A methionine flanked by serines marked the target site, sitting in a loop beside a helix bearing several positive charges. The target was a DUF5329 domain-containing protein from Pseudomonadota, and the design an 89-residue helical minibinder. All structures and binding outcomes were computed predictions, unsupported by experiment.

Target sequence: MRRVVAVLSSCCALAQAAPPPAPVQAEIDALLAGLQASGCEFQRNGRWHAGAEAVAHLQKKRDYLENRDAIRSTEDFIGLAASESSMSSQPYRVRCAGAEPVDSRAWLLQRLQELRRKKP

Starting binder: QEEKEDEDDEFRKLIKMIDAYIKFLEKLMKRGEMGESEVIQAHFQHIDITDRIKEREKENEEGEEEEFDEEDKAFLAFVDKLKQQQKQQ

The two are predicted to dock like this:
């Protein structure tokens, strides 16, 4: 007797949340690793944090967004999670040695632009 | 219990309020009456507040000078807004 195992039900029937595309995940990884390695400080809710603390905070928001399939681009992550406090509506800021603080959104978008220019 | 310890009790009450608010927004979203972005923002508010509470606990243990700053005032204003939203459901 012929047996055809059709495992068609394994994936298609459900509107499941999907992770961001791998290039987007790699870009977010690079932005967060860059923030941690930069020596810059991150301001949230009026207080300055070291890069590792900033990354830990932003990773919690990233994890939540990924669980909801809410990140379709790296700019979605920057805009939704890394730009403003949801408690105070105040912008997150980045301060690097010898420079004026800038909005985290602008800082991360510039880093993203630099990252994309370096990739062939 | 006393209201003395007191800020921690207020923060714990606030977390419960935000949890209830999130559950309310999720119900509205399932009925098509609320967008997903509002639910996401409410969850982010939970993250922001939880981390702020941890930071205040750490500052108190280390004897740091920080008392109430402008972000703490904005935090309390946000709490008042949540209380009003719960009453007008």
């Amino acid at each position: 007797m012929r047996r055809v195992v059709a495992v068609l039900s394994s994936c298609c029937a459900l509107a499941q949340a999907a992770p961001p595309p791998a290039p987007v995940q790699a870009e977010i990884d690079a932005l967060l690793a860059g923030l941690q390695a930069s020596g810059c400080e991150f301001q949230r809710n009026g207080r300055w944090h070291a890069g590792a603390e900033a990354v830990a905070h932003l990773q919690k928001k990233r994890d939540y967004l990924e669980n909801r399939d809410a990140i379709r681009s790296t700019e979605d992550f920057i805009g939704l999670a890394a730009s403003e406090s949801s408690m105070s509506s105040q912008p997150y800021r980045v301060r690097c040695a010898g420079a004026e603080p800038v909005d985290s959104r602008a800082w991360l978008l510039q880093r993203l632009q630099e990252l994309r220019r370096k990739k062939p | 219990q006393e209201e003395k310890e007191d800020e921690d009790d207020e923060f714990r009450k606030l977390i419960k309020m935000i949890d209830a608010y999130i559950k309310f927004l999720e119900k509205l979203m399932k009925r098509g009456e609320m967008g997903e972005s509002e639910v996401i923002q409410a969850h982010f508010q939970h993250i922001d507040i939880t981390d702020r509470i941890k930071e205040r606990e750490k500052e108190n243990e280390e004897g740091e000078e920080e008392e109430f700053d402008e972000e703490d005032k904005a935090f309390l204003a946000f709490v008042d807004k949540l209380k009003q939203q719960q009453k007008q459901q």

The binder's second helix supplied most contacts, with additions from a loop and the third helix. Each trial modified the baseline, the best design up to that point. Substituted residues belong to the binder, and their contact partners to the target.

Trial 1 combined Phe44 to Met, Asp48 to Ser, Ile49 to Val and Ala74 to Phe. Phe44 had rested against target Lys61, Tyr64, Leu65 and Ala81, Ile49 against Met87, and Ala74 against Ser88. Asp48 had paired with Lys61 and hydrogen-bonded to His57 and the Ser85–Met87 loop. The variant was flagged as probably much looser than the baseline. Met44 and Phe74 kept most of their partners, but Val49 lost Met87, and Ser48, short and uncharged, only grazed the target. Losing that polar network was a likely cause.

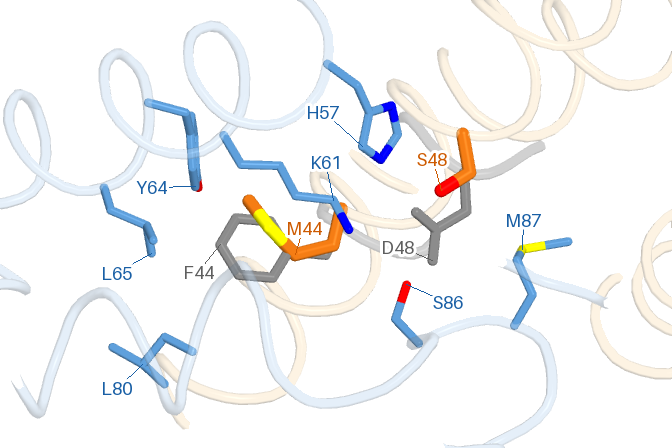
Phe44 to Met and Asp48 to Ser near target His57, Lys61, Tyr64 and Met87, with old side chains gray, new ones orange and target residues blue. Only one of the repeated predictions is pictured each time, with dashes for its possible hydrogen bonds; the text follows the consensus of the predictions, so the two can differ.

Trial 2 introduced Asp51 to Tyr, Glu55 to Met, Glu59 to Val and Asp69 to Glu. These acids had formed salt bridges with target Lys60 (Asp51), Arg44 (Glu55) and Arg47 (the other two). One would expect this variant to bind far more weakly. No reliable binding arrangement emerged, plausibly because three negative charges had been removed opposite a basic surface.

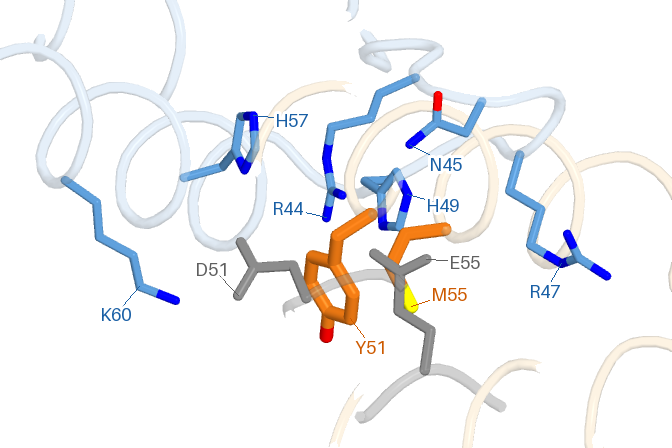
Asp51 to Tyr and Glu55 to Met, overlaid on the earlier pose near target Arg44, His57 and Lys60.

Trial 3 made His43 to Leu, Gln45 to Thr, Asp48 to Glu and Glu55 to Met. His43 had touched target Tyr64, Gln45 Ser86, Asp48 Lys61 and the serine loop, and Glu55 Arg44 and His49. Predicted affinity sank below the baseline. Leu43 and Thr45 retained their partners, and Glu48 kept Lys61 while reaching Tyr92. However, Met55 made no lasting contact and binder Glu36 lost target Arg68, so missing salt bridges may have dominated.

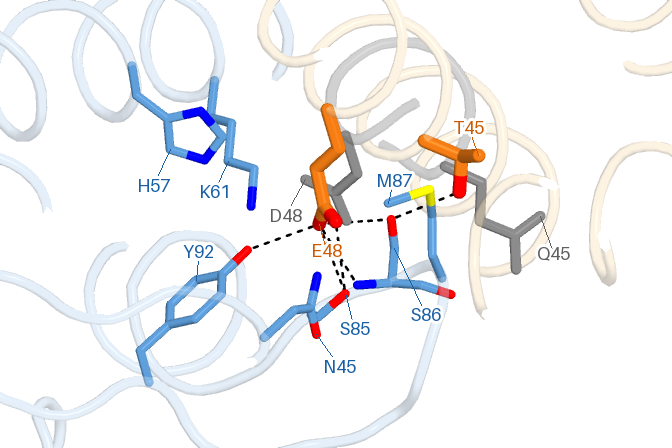
Asp48 to Glu and Gln45 to Thr near target Lys61, Ser86 and Tyr92.

Trial 4 paired Met29 to Gln, in the first helix, with Asp48 to Asn. Met29 had brushed target Arg68, while Asp48 held Lys61, His57 and the loop. With these substitutions, predicted binding declined. Gln29 hydrogen-bonded to Arg68, but Asn48 retained only His57. Since asparagine resembles aspartate in size, charge probably mattered here.

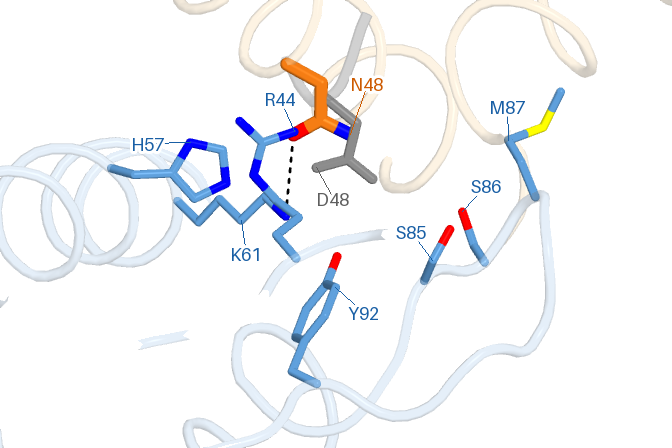
Asp48 to Asn near target His57, Lys61 and Ser85.

Trial 5 combined Asp48 to Glu, within that same polar network, with Glu71 to Gly, where the third helix had lain against target Asn45 and Gly46. The variant was marked as probably tighter and became the baseline. Glu48 kept the Lys61 salt bridge and hydrogen-bonded to Asn45, Ser85, Tyr92 and the Ser86 backbone; Gly71 made almost no contact. The longer acid may have suited the pocket, although it had not sufficed in trial 3 and Gly71 could have contributed.

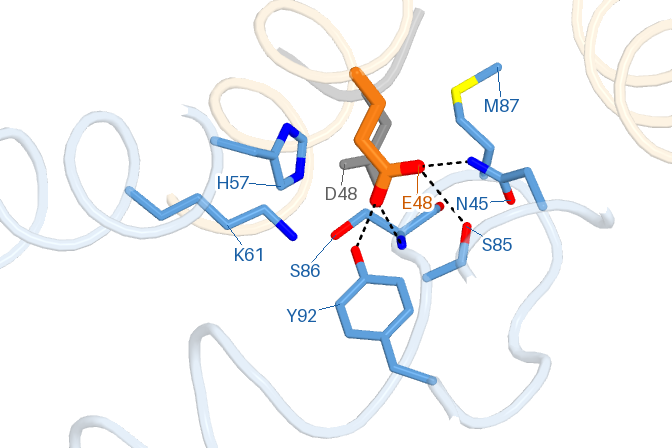
Asp48 to Glu near target Asn45, Lys61, Ser85 and Tyr92.

Trial 6 introduced Ile47 to Gln, Asp69 to Tyr, Phe75 to Ile and Phe78 to Pro. Ile47 had lain along target Lys60 and Lys61, Asp69 had paired with Arg47, and both phenylalanines had touched Met87. Weaker binding would be expected of this variant. Gln47 kept only Lys60 and Ile75 kept Met87, while Tyr69 and Pro78 disengaged. Reduced packing, a lost charge pair and proline's tendency to disrupt helices were all plausible causes.

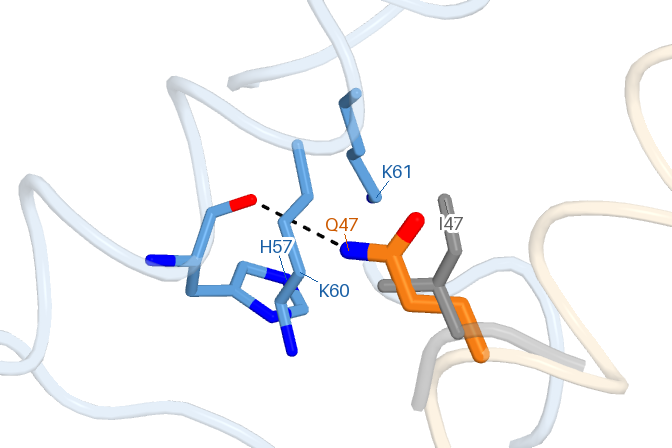
Ile47 to Gln near target Lys60 and Lys61.

Trial 7 made Glu38 to Asp, Gln41 to Lys, Phe44 to Leu and Asp72 to Glu. Glu38 had lacked a stable partner, Gln41 had hydrogen-bonded to target Ser86, Phe44 had covered the patch around Leu65, and Asp72 had scarcely reached Arg47. Predicted affinity rose, and all four substitutions were carried forward. Asp38 remained unengaged, Lys41 rested on Ser86, and Leu44 contacted Lys61 and Leu65. Glu72 gained a salt bridge to Arg47 and touched Met87, suggesting that extra reach helped, though its effect was not isolated.

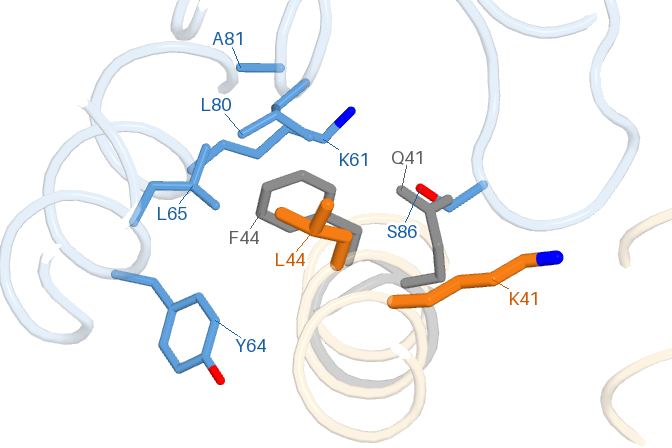
Phe44 to Leu and Gln41 to Lys near target Lys61, Leu65 and Ser86.

Trial 8 paired Ile49 to Phe with Asp51 to Trp. Ile49 had touched target Met87, and Asp51 had bonded to His57 and Lys60. Modelled binding weakened. Phe49 kept Met87, and Trp51 spread over Phe42, Arg44, His49, Glu53, Ala54 and His57. The broader contact apparently failed to offset the lost Lys60 salt bridge or the added bulk.

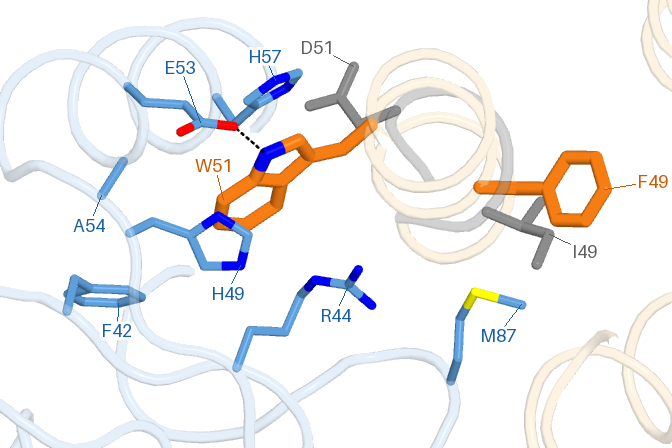
Asp51 to Trp and Ile49 to Phe near target Phe42, His57 and Met87.

Trial 9 combined Asp51 to Ser with Glu55 to Arg, replacing the partners of target Lys60 and Arg44, respectively. The prediction indicated a much looser complex. Ser51 hydrogen-bonded to Arg44, but both salt bridges disappeared, and Arg55 lay against target Arg47, where repulsion probably compounded the loss.

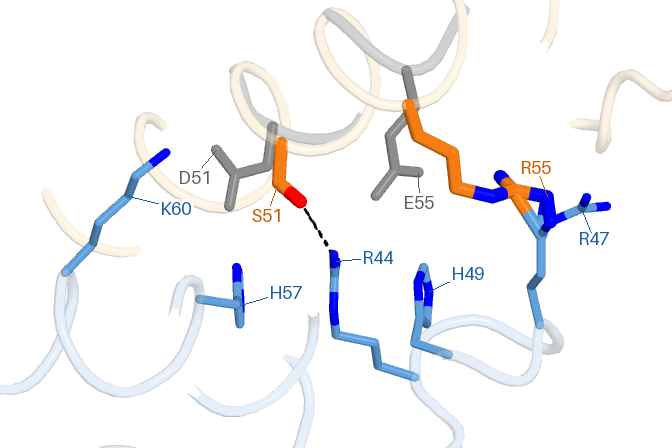
Glu55 to Arg and Asp51 to Ser near target Arg44, Arg47 and Lys60.

Trial 10 introduced His43 to Phe and Leu44 to Val. His43 had hydrogen-bonded to target Tyr64, and Leu44 had contacted Lys61 and Leu65. One would expect weaker binding than for the baseline. Phe43 touched Tyr64 and Arg68 but could not form the hydrogen bond. Val44 kept its partners and added Ser86, though valine is smaller and less suited to helices. Either substitution could have been responsible.

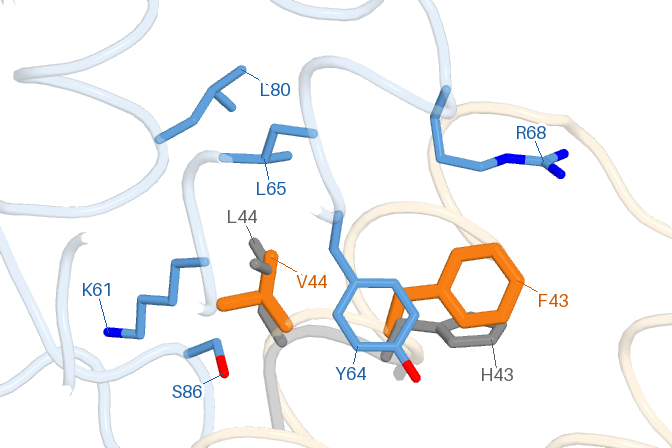
Leu44 to Val and His43 to Phe near target Lys61, Tyr64 and Leu65.

Trial 11 made Met29 to Lys, Gln45 to Met, Ile49 to Val and Asn60 to Ile. Met29 had rested on target Arg68, Gln45 had hydrogen-bonded to the Ser86 backbone, Ile49 had touched Met87, and Asn60 had been unengaged. Affinity probably fell below the baseline. Val49 kept Met87 and Ile60 remained free. The likelier costs were Met45, which lost the hydrogen bond, and Lys29, which brought positive charge near Arg68.

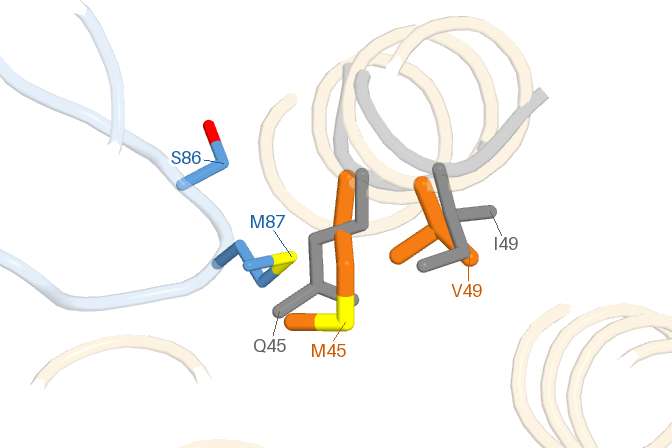
Gln45 to Met and Ile49 to Val near target Ser86 and Met87.

Trial 12 combined Glu36 to Tyr, Ile47 to Leu, Glu48 to Asp and Glu66 to Asp. Glu36 had paired with target Arg68, Ile47 had lain along Lys60 and Lys61, Glu48 had linked Lys61 to the loop, and Glu66 had grazed Arg47. Predicted binding declined sharply, leaving no dependable pose. Because the starting design had tolerated Asp48, the lost Arg68 salt bridge or altered packing at position 47 probably contributed.

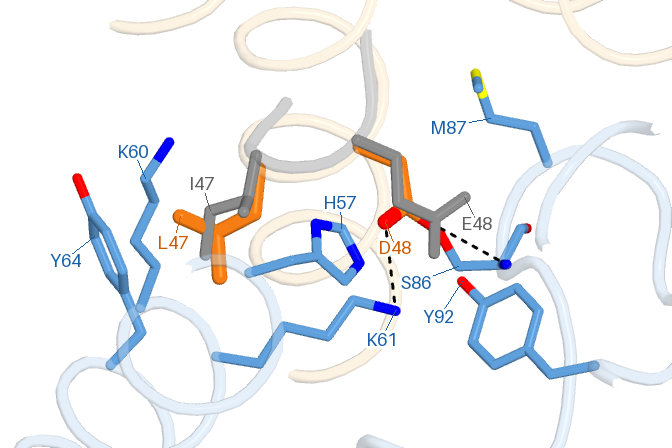
Glu48 to Asp and Ile47 to Leu near target Lys60, Lys61 and Tyr92.

Trial 13 introduced Glu48 to Leu, Asp51 to Asn, Glu72 to Tyr and Phe75 to Val. The acids had paired with target Lys61, Lys60 and Arg47, respectively, and Phe75 with Met87. The variant was flagged as probably far looser and could not be placed reliably. Neutralizing all three acids, particularly with leucine facing a polar pocket, offered a likely explanation.

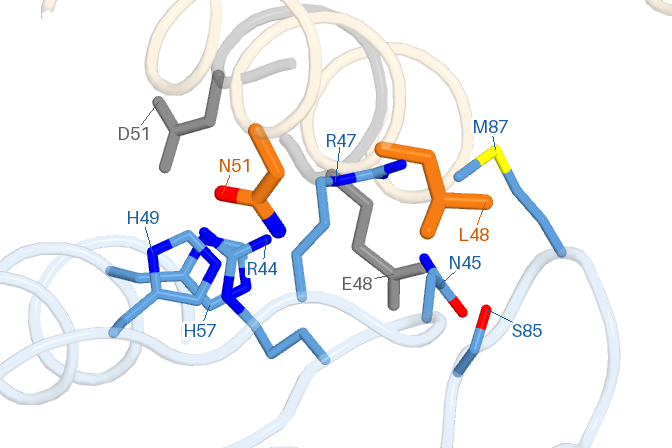
Glu48 to Leu and Asp51 to Asn, overlaid on the earlier pose near target Arg44, His57 and Ser85.

Trial 14 paired Ile47 to Arg, opposite target Lys60 and Lys61, with Glu55 to Asp, opposite Arg44. Much weaker binding would be expected, and the pose was uncertain. An arginine facing two lysines was probably repelled, although the shortened acid may also have mattered.

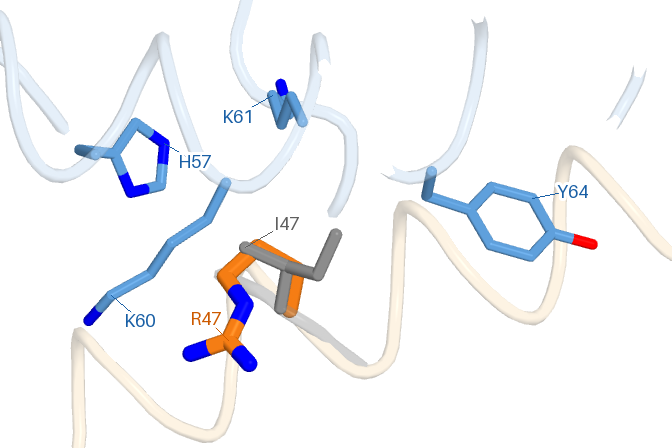
Ile47 to Arg near target Lys60 and Lys61.

Trial 15 revisited those positions and partners with Ile47 to Val and Glu55 to Gln. Predicted affinity dropped below the baseline. Val47 still contacted both lysines, whereas Gln55 lost Arg44 and only brushed target Arg47 and His49, making the missing charge the likelier cause.

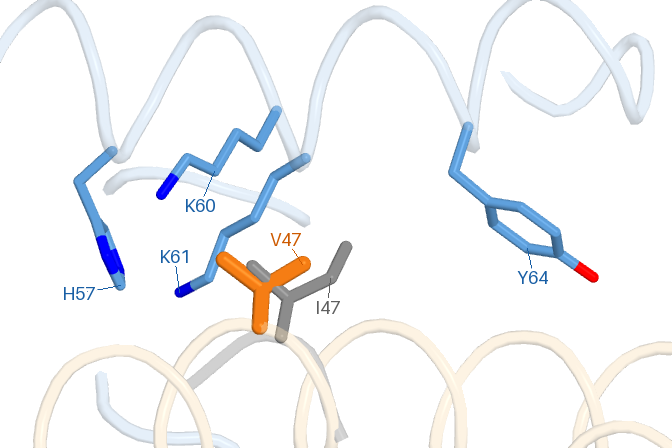
Ile47 to Val near target Lys60 and Lys61.

Trial 16 made Leu44 to Val, Glu55 to Asp, Glu72 to Asp and Phe75 to Tyr. Leu44 had touched target Lys61 and Leu65, Glu55 Arg44, Glu72 Arg47 and Met87, and Phe75 Met87. Modelled binding deteriorated greatly. Val44, Asp55 and Tyr75 kept their partners, but Asp72 lost both, presumably through insufficient reach. The contacts did not fully explain so large a decline.

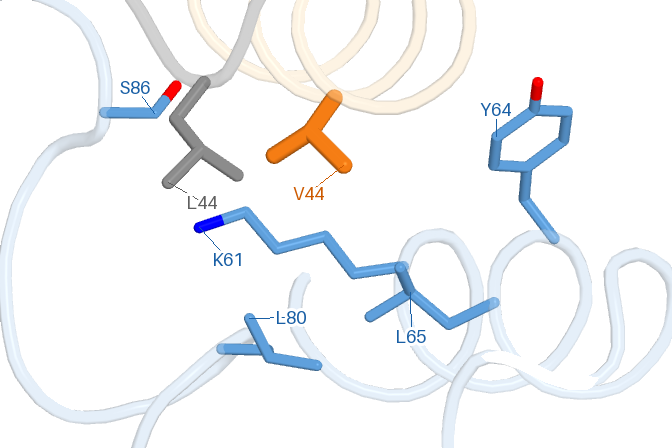
Leu44 to Val near target Lys61 and Leu65.

Trial 17 combined Lys41 to Met, Glu67 to Arg, Glu72 to Ile and Phe75 to Met. Lys41 had touched target Ser86, Glu67 had grazed Arg47, Glu72 had paired with it, and Phe75 had contacted Met87. The complex was predicted to be looser. Met41, Arg67 and Met75 made similar contacts, but Ile72 disengaged, again suggesting a role for the Arg47 salt bridge.

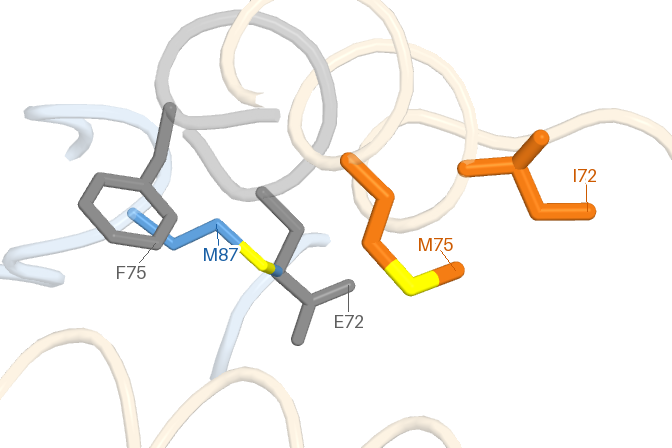
Glu72 to Ile and Phe75 to Met near target Met87, with the old binder overlaid on the new pose.

Trial 18 introduced Glu36 to Lys, Ile40 to Tyr, Leu44 to Ala and Glu48 to Arg. Glu36 had paired with target Arg68, Ile40 and Leu44 had covered Tyr64 and Leu65, and Glu48 had held Lys61. One would expect far weaker binding. No credible pose was obtained, probably reflecting two charge reversals opposite basic residues together with disturbed packing.

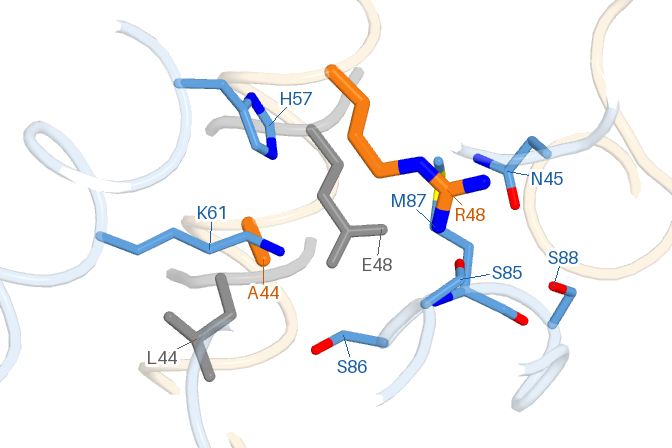
Glu48 to Arg and Leu44 to Ala, overlaid on the earlier pose near target Lys61, Ser85 and Met87.

The best design was that of trial 7, which also carried both substitutions from trial 5. Its interface was modelled with confidence, and it was predicted to bind more tightly than the starting design.

Final binder: QEEKEDEDDEFRKLIKMIDAYIKFLEKLMKRGEMGESDVIKAHLQHIEITDRIKEREKENEEGEEEEFDEGEKAFLAFVDKLKQQQKQQ

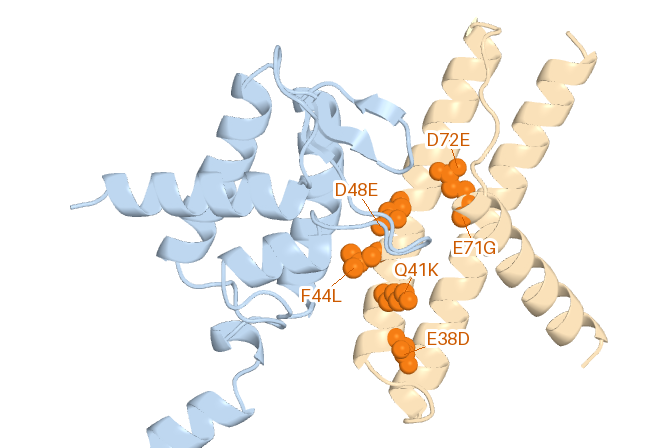
The final complex, with the target pale blue, the binder pale orange and side chains differing from the start as orange spheres.

Although no substitution was tested alone, the predictions favored acids opposite the target's basic residues. Binder Glu48 was central, pairing with Lys61 and hydrogen-bonding to Ser85, Ser86 and Tyr92. Around it, binder Glu36, Asp51, Glu55 and Glu72 met target Arg68, Lys60, Arg44 and Arg47, respectively, with glutamate's length apparently needed at position 72.

The predictions also favored hydrophobic binder residues Ile40, Leu44 and Ile47 along the target's Lys60–Arg68 helix, Ile49 and Phe75 against Met87, and hydrogen bonds from binder His43 and Gln45 to Tyr64 and Ser86. They disfavored designs that neutralized the key acids, added positive charge opposite lysines or arginines, shrank position 44 below leucine, or traded a salt bridge for aromatic bulk.